The binder covered a mostly helical surface of an HPt domain-containing protein from Chromatiales. Leucines and alanines lay in the middle of that surface, with charged side chains around them and a short loop at one edge. The starting design was a 67-residue minibinder with three helices.

Target sequence: MKIIEEILADAQTLRDELALQLKLGTAEAKDEFEKLEPHLHKLKRKTHPIADLAGYTTKELAIAAELRIKADTADDAKTALKLAAEELKDGFEKIKKSI

Starting design: SKSLKAAIRIFRRAKKKGLVSSEFRIAFLDVLLGDDDDDDDDDDDDVVEKREERNIKKLEELLKKNS

Predicted structure:
């Protein structure tokens, strides 16, 4: 979970910086931001309580269940969550560079 | 699950080929995180399975469109 949390923090920073720049962006950049940002909010909302309160042995499965991800193992859930966090970070970075 | 593993496999292939467009990224995040509201709690297994098949087909179609 530490690696996923670090990636999500980076994605949030990029989202915040991009929100300040977005007035200078094209309509397409604004549309991409509006589609991407809700996924960051959803992932952070579902991971935050579990990361703070639960033990680490099953937390990836618990988070996956909250997100309706059908993961059979903790490793599959971890992979899916890491990929989601990485794509949020990469998505915001790409939009930011397009401005 | 088969659907999750299929989506990840499709995504890794797309990333290796440099085909992850903005539209594809959003579709992949929709698969991983869902965009369903609370009303989907009543869905049975057949409805969920068909939705997952549609999601996988969407990812494959986006790769074909971009290739």
């Amino acid at each position: 979970m530490k690696i996923i949390e670090e990636i999500l923090a980076d994605a949030q920073t990029l989202r915040d910086e991009l929100a300040l720049q977005l007035k200078l962006g094209t309509a397409e950049a604004k549309d991409e931001f509006e589609k991407l940002e809700p996924h960051l909010h959803k992932l952070k909302r579902k991971t935050h309580p579990i990361a703070d309160l639960a033990g680490y042995t099953t937390k990836e499965l618990a988070i996956a269940a909250e997100l309706r991800i059908k993961a059979d193992t903790a490793d599959d859930a971890k992979t899916a969550l890491k990929l989601a966090a990485e794509e949020l970070k990469d998505g915001f970075e790409k939009i930011k560079k397009s401005i | 699950s088969k659907s999750l593993k299929a989506a990840i496999r499709i995504f890794r292939r797309a990333k290796k080929k440099g085909l992850v467009s903005s539209e594809f990224r959003i579709a992949f995040l929709d698969v991983l995180l869902g965009d369903d509201d609370d009303d989907d709690d009543d869905d049975d297994d057949d409805v969920v399975e068909k939705r997952e098949e549609r999601n996988i087909k969407k990812l494959e179609e986006l790769l074909k469109k971009n290739s």

Every structure and binding outcome here was predicted by computation, and none was measured. Each design was made from, and compared with, the incumbent, the leading sequence at that point. Swap positions always refer to the binder.

At the start, binder helix 1 lay along the target from D76 to D90, helix 2 bridged the stretches around target H39 and A84, and an aspartate-rich loop and helix 3 reached target R68 and K70.

## Design 1

Swapping R to I at position 12, L to F at 29 and D to L at 41 was predicted to weaken binding greatly. Neither 12 nor 41 held a steady contact afterward. Binder L29 had rested against target H39, A84 and L88, and phenylalanine also reached L36 and E87. Binder R25 lost its hydrogen bond to the target E87 backbone, so the larger ring may have crowded helix 2.

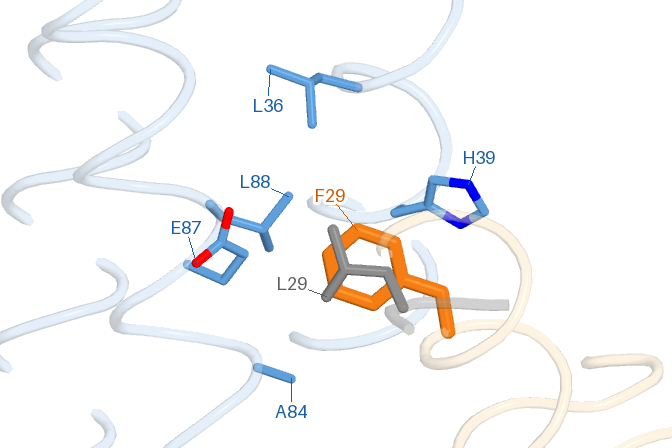
L to F at 29 near target L36, H39, A84, E87 and L88, with the old side chain gray, the new one orange and target residues blue. Dashes in these pictures mark polar contacts in a single prediction; the discussion ignores those that don't recur across predictions.

## Design 2

This design changed I to L at position 8, L to E at 33, D to M at 41 and E to Q at 52, and was expected to be a weaker binder. Binder E33 hydrogen-bonded to target H39 but gave up leucine's contacts with L43, L67 and A84, a nonpolar patch that probably suits a charge poorly. Position 8 loosened against target L83, and 52 lost its salt bridge to target K70.

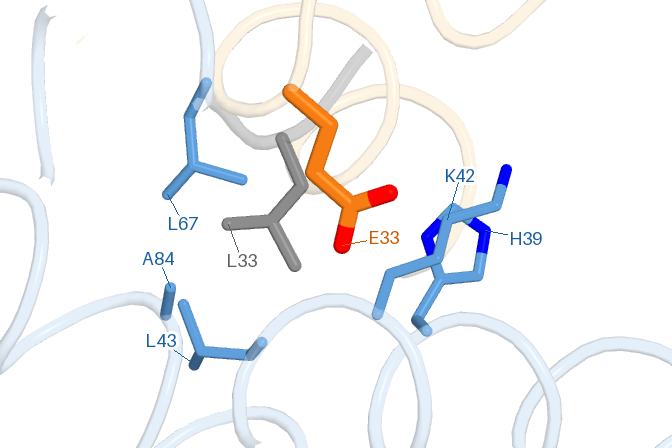
L to E at 33, with target H39, K42, L43, L67 and A84.

## Design 3

A to S at position 7, S to D at 22 and D to A at 36 were together predicted to strengthen binding. Position 7 stayed off the target. Binder D22 traded serine's hydrogen bond with target E32 for a salt bridge to K94, despite the like charge of E32 nearby. Binder A36 settled against target P38 and H39, where aspartate had only grazed K42. Either change could have helped, and all three swaps were carried forward.

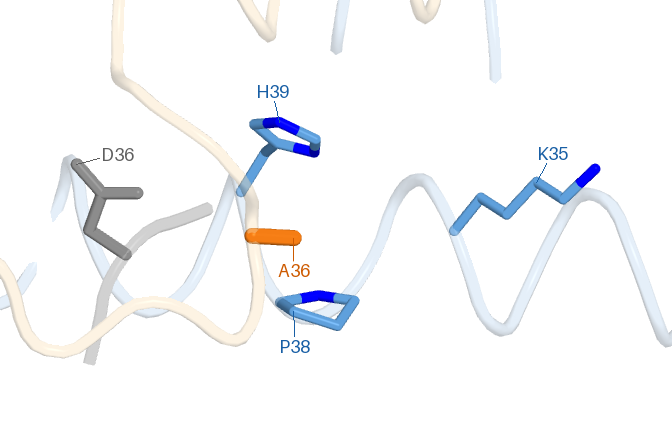
D to A at 36 near target K35, P38 and H39, with the old binder laid onto the new pose.

## Design 4

A lone swap, E to R at position 52, was predicted to strengthen binding. Glutamate had paired with target K70, whereas arginine hydrogen-bonded to the backbone of target L67 and R68, as its long, donor-rich side chain is well suited to do. Binder E49 took over the K70 salt bridge, so the design apparently gained an anchor while keeping the charge pair. It became the incumbent.

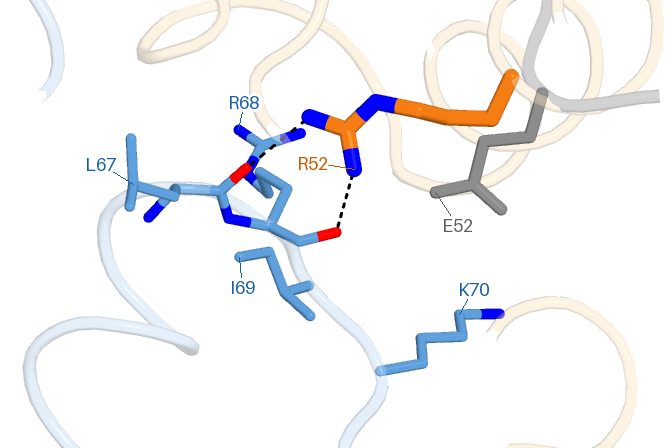
E to R at 52, with target L67, R68, I69 and K70.

## Design 5

With F to H at position 11, L to W at 32, L to I at 33 and V to Q at 48, a much weaker binder was expected. Binder H11 added a hydrogen bond to target E87, but W32 shifted from target A84 to I69 and A80, and I33 lost L67 and A84. Binder Q48 only brushed target R68. The altered shapes at 32 and 33 plausibly spoiled the nonpolar fit.

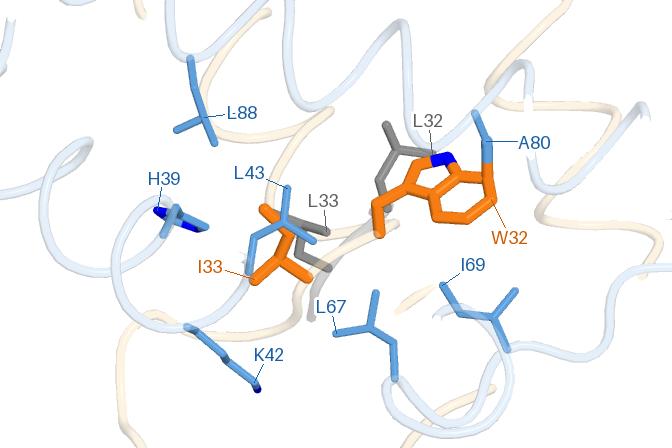
L to I at 33 and L to W at 32, with target H39, K42, L43, L67, I69 and A80.

## Design 6

I to V at position 8, R to K at 25 and I to L at 26 were predicted to weaken binding sharply. Binder V8 kept target L83 but lost T79 and A80. Binder K25 retained the salt bridge to target E87, without arginine's backbone hydrogen bond or its contact with D90. Position 26 kept its partners. Preserving charge and hydrophobicity was not enough, perhaps because reach and hydrogen bonding mattered too.

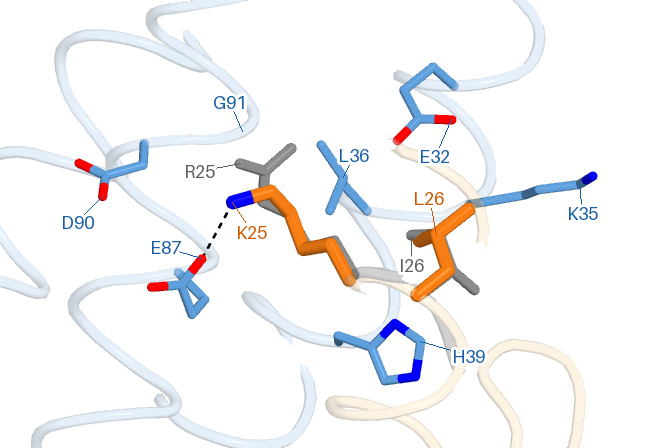
R to K at 25 and I to L at 26, with target E32, K35, L36, H39, E87, D90 and G91.

## Design 7

The swaps were F to K at position 28, L to Q at 29, V to I at 48 and E to T at 49, and the design was expected to be a far weaker binder. It could not be placed reliably on the target, so its contacts were unknown. Binder F28 and L29 had covered target L83, A84 and L88, and polar replacements probably undermined that hydrophobic center.

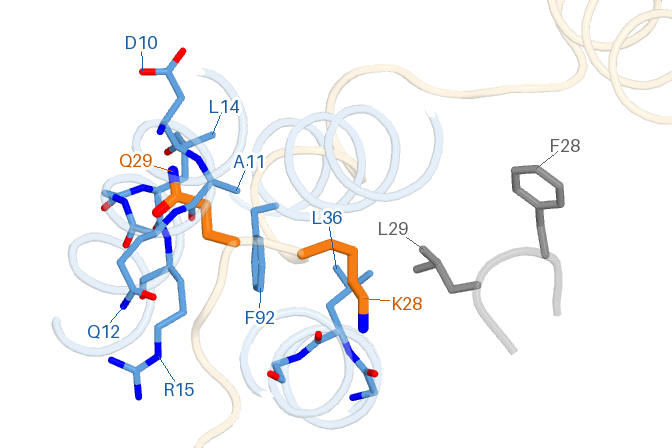
L to Q at 29 and F to K at 28, laid onto the earlier design's pose, with target D10 to R15, K35 to E37 and F92.

## Design 8

Changing S to R at position 1, R to L at 12, D to W at 45 and V to Y at 48 was predicted to weaken binding substantially. Position 1 lost its backbone hydrogen bond to target K70. Both new aromatics touched K70, at the expense of the salt bridge from 45 and the contact from 48 to target R68. Binder L12 met target L83, but the added nonpolar contacts apparently could not offset the losses.

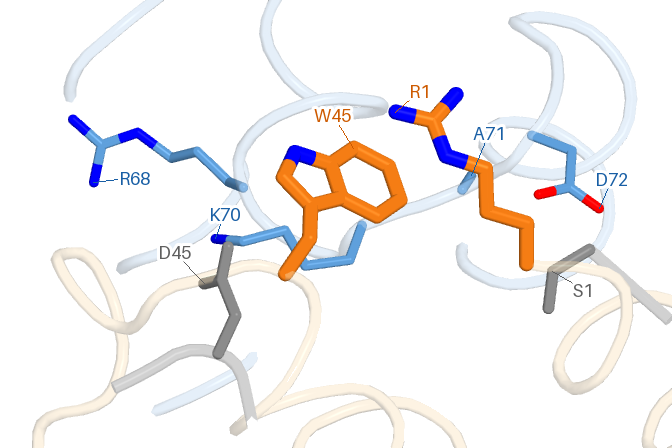
S to R at 1 and D to W at 45, with target R68, K70, A71 and D72.

## Design 9

F to H at position 11, K to R at 15 and L to I at 32 left predicted binding about the same. Binder H11 hydrogen-bonded to target E87, R15 added E86 to its salt-bridge partners, and I32 added A80. Meanwhile binder S1 lost target K70 and binder L4 lost I69, so gains and losses may have canceled. The incumbent stayed.

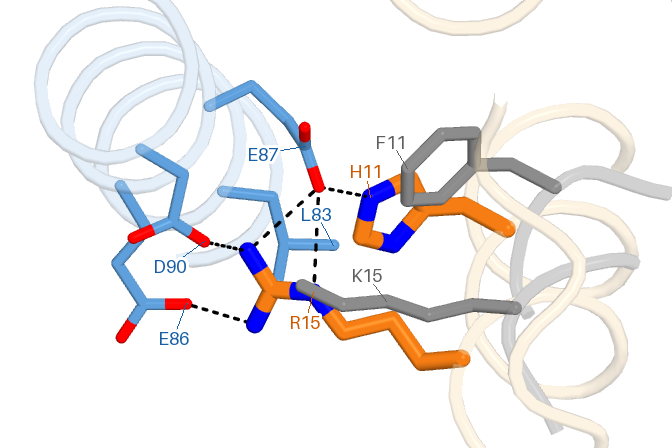
K to R at 15 and F to H at 11, with target L83, E86, E87 and D90.

## Design 10

This design carried K to R at position 5, D to R at 30, D to F at 38 and D to N at 42, and was expected to be a stronger binder. Binder R5 kept the salt bridge to target D76, R30 lost aspartate's hydrogen bond to target H39, and 38 and 42 contributed little directly. Binder A36 gained target K42 and binder R52 lay closer against R68. These contacts did not clearly explain the gain. All four swaps entered the incumbent.

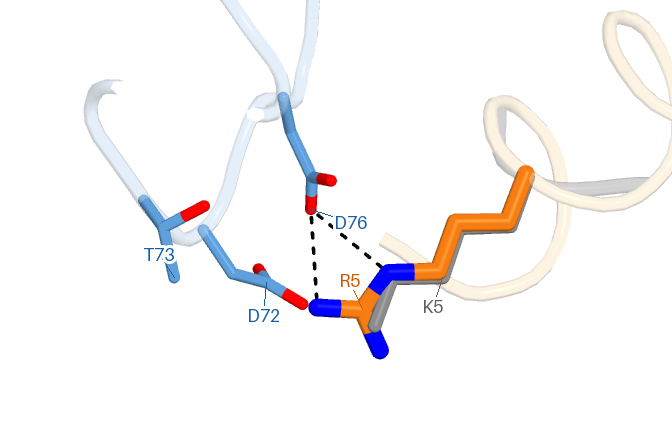
K to R at 5, with target D72, T73 and D76.

## Design 11

K to N at position 15, N to D at 42 and E to W at 49 were predicted to weaken binding markedly. Binder N15 lost lysine's salt bridges to target E87 and D90, while W49 touched target K70 without pairing with its charge. Position 42 slipped from a marginal contact to none. Losing charge pairs on opposite sides of the site was the likely cost.

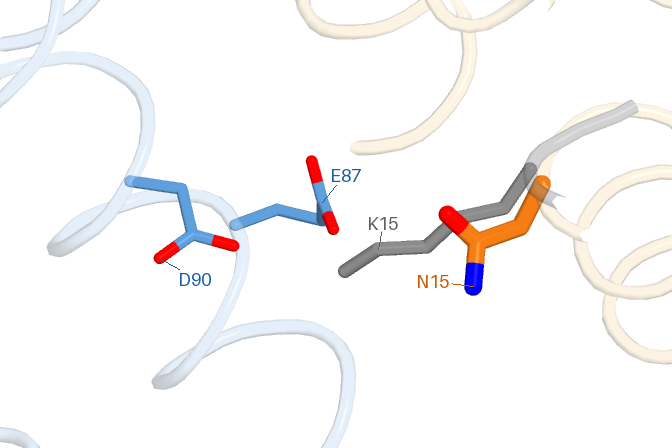
K to N at 15, with target E87 and D90.

## Design 12

D to E at position 44, made alone, was predicted to leave binding essentially unchanged. Both acids only skimmed target R68, so the extra length seemed to offer nothing. The swap was not kept.

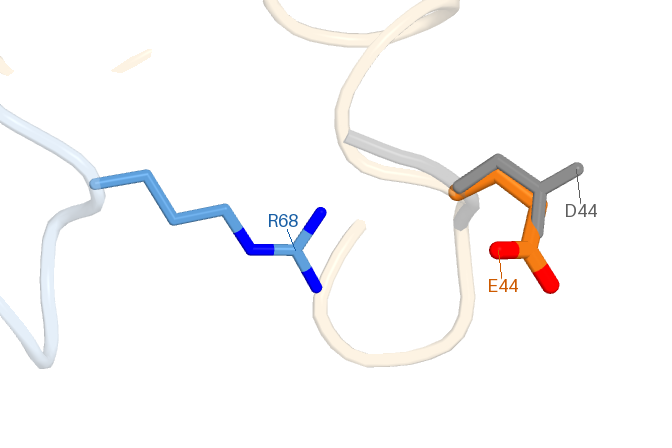
D to E at 44, with target R68.

## Design 13

After K to R at position 15, R to I at 30 and E to L at 49, the design was expected to be a weaker binder. Binder L49 lost target K70, and 30 stayed marginal. Binder R15 formed no salt bridges here, though it had in design 9, so that loss probably reflected its surroundings more than arginine itself.

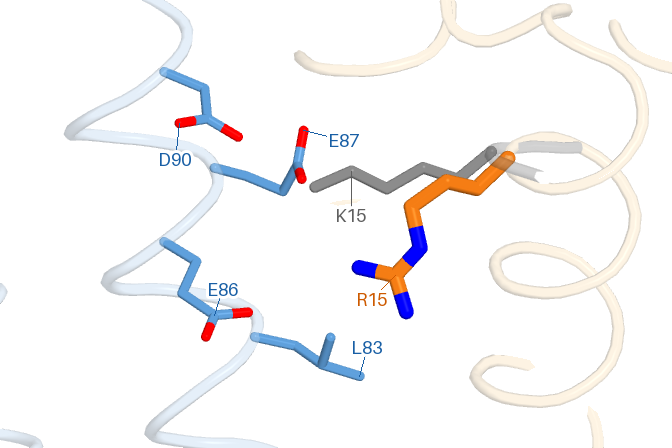
K to R at 15, with target L83, E86, E87 and D90.

## Design 14

Swapping L to Q at position 4, L to Y at 33 and D to W at 41 was predicted to weaken binding severely. Binder Q4 hydrogen-bonded to the target K70 backbone but left the nonpolar I69, A71 and A80. Binder Y33 gained target I69 and lost L43. Binder W41 forfeited aspartate's salt bridges to target R45 and K46. Any of these could have contributed.

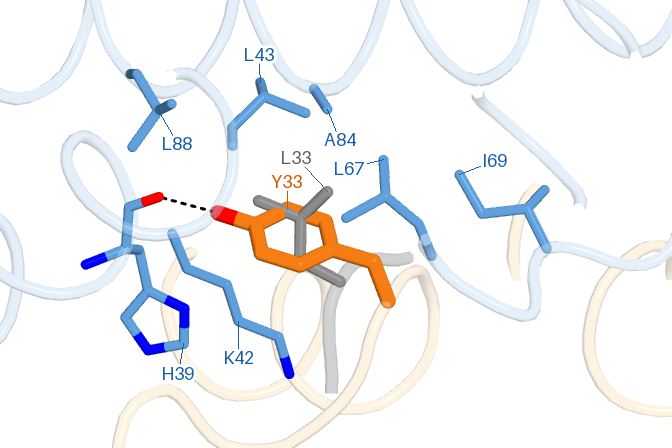
L to Y at 33, with target H39, K42, L43, L67, I69, A84 and L88.

## Design 15

R to E at position 30, L to I at 32, F to E at 38 and D to E at 41 yielded what was expected to be a weaker binder. Binder I32 moved from target L83 and A84 to A80. Binder E41 kept target K46 but lost R45 and the backbone hydrogen bond to R68, suggesting that the shorter acid fitted better. Positions 30 and 38 made only faint contact.

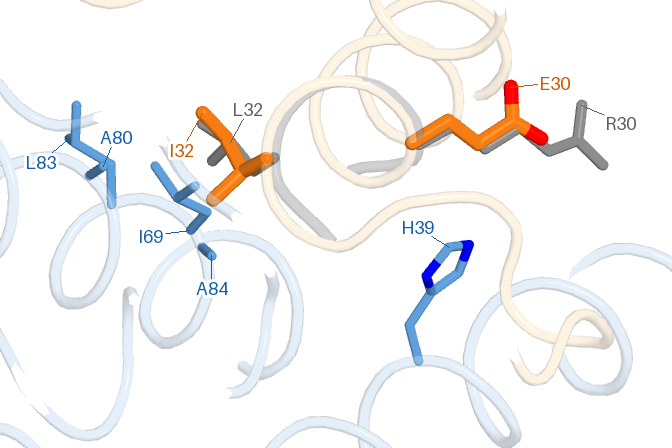
L to I at 32 and R to E at 30, with target H39, I69, A80, L83 and A84.

## Design 16

D to H at position 22, I to F at 26, D to R at 43 and V to N at 48 were predicted to weaken binding. Binder H22 lost the salt bridge to target K94, and F26 left target E32 and L36 for H39, keeping K35. Positions 43 and 48 both loosened from target R68, which may have repelled the new arginine.

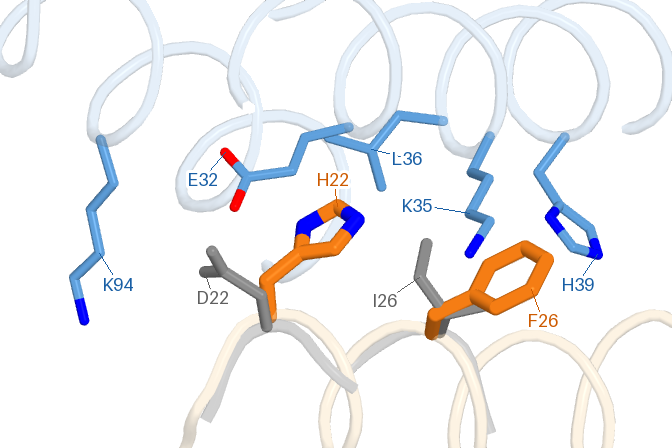
D to H at 22 and I to F at 26, with target E32, K35, L36, H39 and K94.

## Design 17

The design with D to M at position 22, L to N at 29, D to E at 40 and E to V at 49 was expected to be a much weaker binder. Binder N29 kept target H39 but lost A84 and L88, probably leaving the nonpolar center underfilled. Binder M22 gained target L36, G91 and I95, yet the salt bridges from 22, 40 and 49 to target K94, K42 and K70 all disappeared.

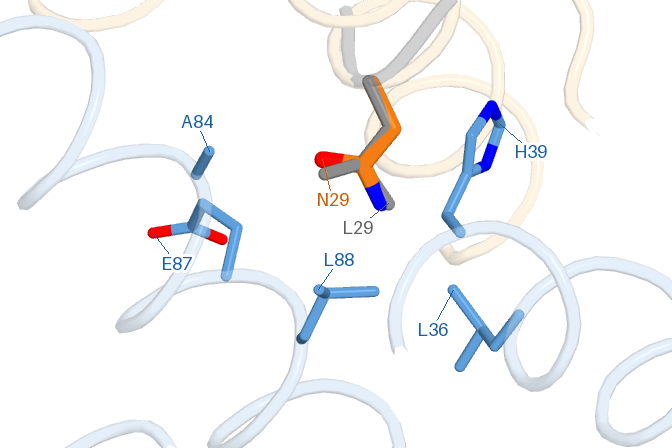
L to N at 29, with target L36, H39, A84, E87 and L88.

## Design 18

Combining F to H at position 11, K to R at 15, I to S at 26 and R to E at 52 was predicted to weaken binding greatly. Binder H11 and R15 engaged the target's acids much as in design 9. Suspicion therefore fell on binder S26, which lost target E32 and L36, and E52, which undid design 4's backbone hydrogen bonds.

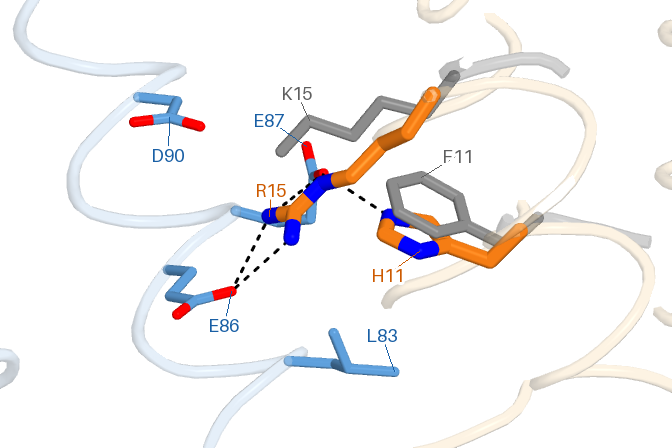
K to R at 15 and F to H at 11, with target L83, E86, E87 and D90.

## Design 19

L to E at position 4, K to T at 15, V to Q at 20 and R to I at 25 produced what was expected to be a far weaker binder. No trustworthy placement emerged. The swaps put a charge where binder L4 had met nonpolar residues and removed the positive charges facing target E87 and D90, both plausible causes.

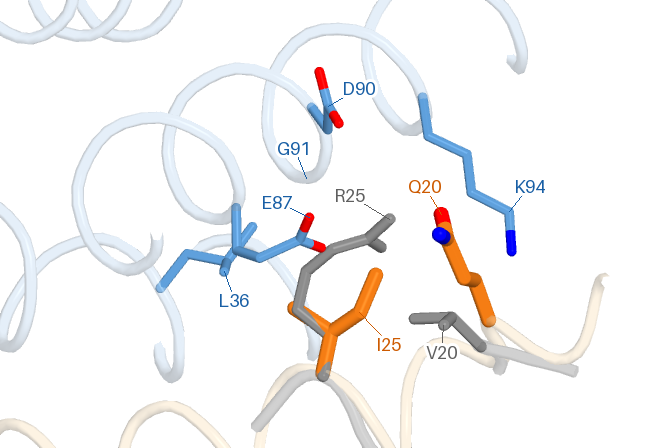
R to I at 25 and V to Q at 20, laid onto the earlier design's pose, with target L36, E87, D90, G91 and K94.

## The final design

Design 10 was the best overall, combining its swaps with those of designs 3 and 4. Its interface was modelled with confidence, and it was expected to be a far stronger binder than the starting design.

Final sequence: SKSLRASIRIFRRAKKKGLVSDEFRIAFLRVLLGDADFDDDNDDDDVVEKRRERNIKKLEELLKKNS

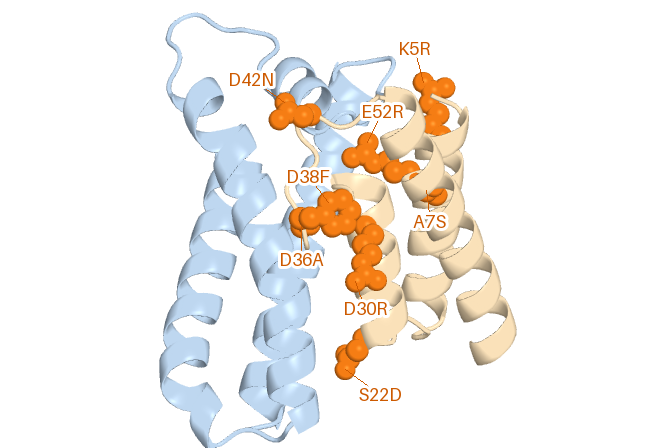
The whole final complex, with the target pale blue, the binder pale orange and side chains that differ from the start as orange spheres.

## What the target wanted

The predictions favored a closely fitted hydrophobic center: binder L29 and L33 against target H39, L43, L67, A84 and L88, supported by L4, I8, I26, F28 and L32. Every design that replaced L29 or L33 was predicted to be weaker, although each carried other swaps too.

Around that center, they favored complementary charges. Binder K15 and R25 faced target E87 and D90, and binder R5 faced D76. Binder acids at 22, 40, 41, 45 and 49 met target K94, K42, R45 and K46, R68, and K70, respectively. The only gain traced to a single swap was arginine at 52, which hydrogen-bonded to the backbone of target L67 and R68.

The predictions argued against polar or bulkier residues in the center, against trading edge salt bridges for nonpolar contact, and against assuming that a similar side chain would fit equally well.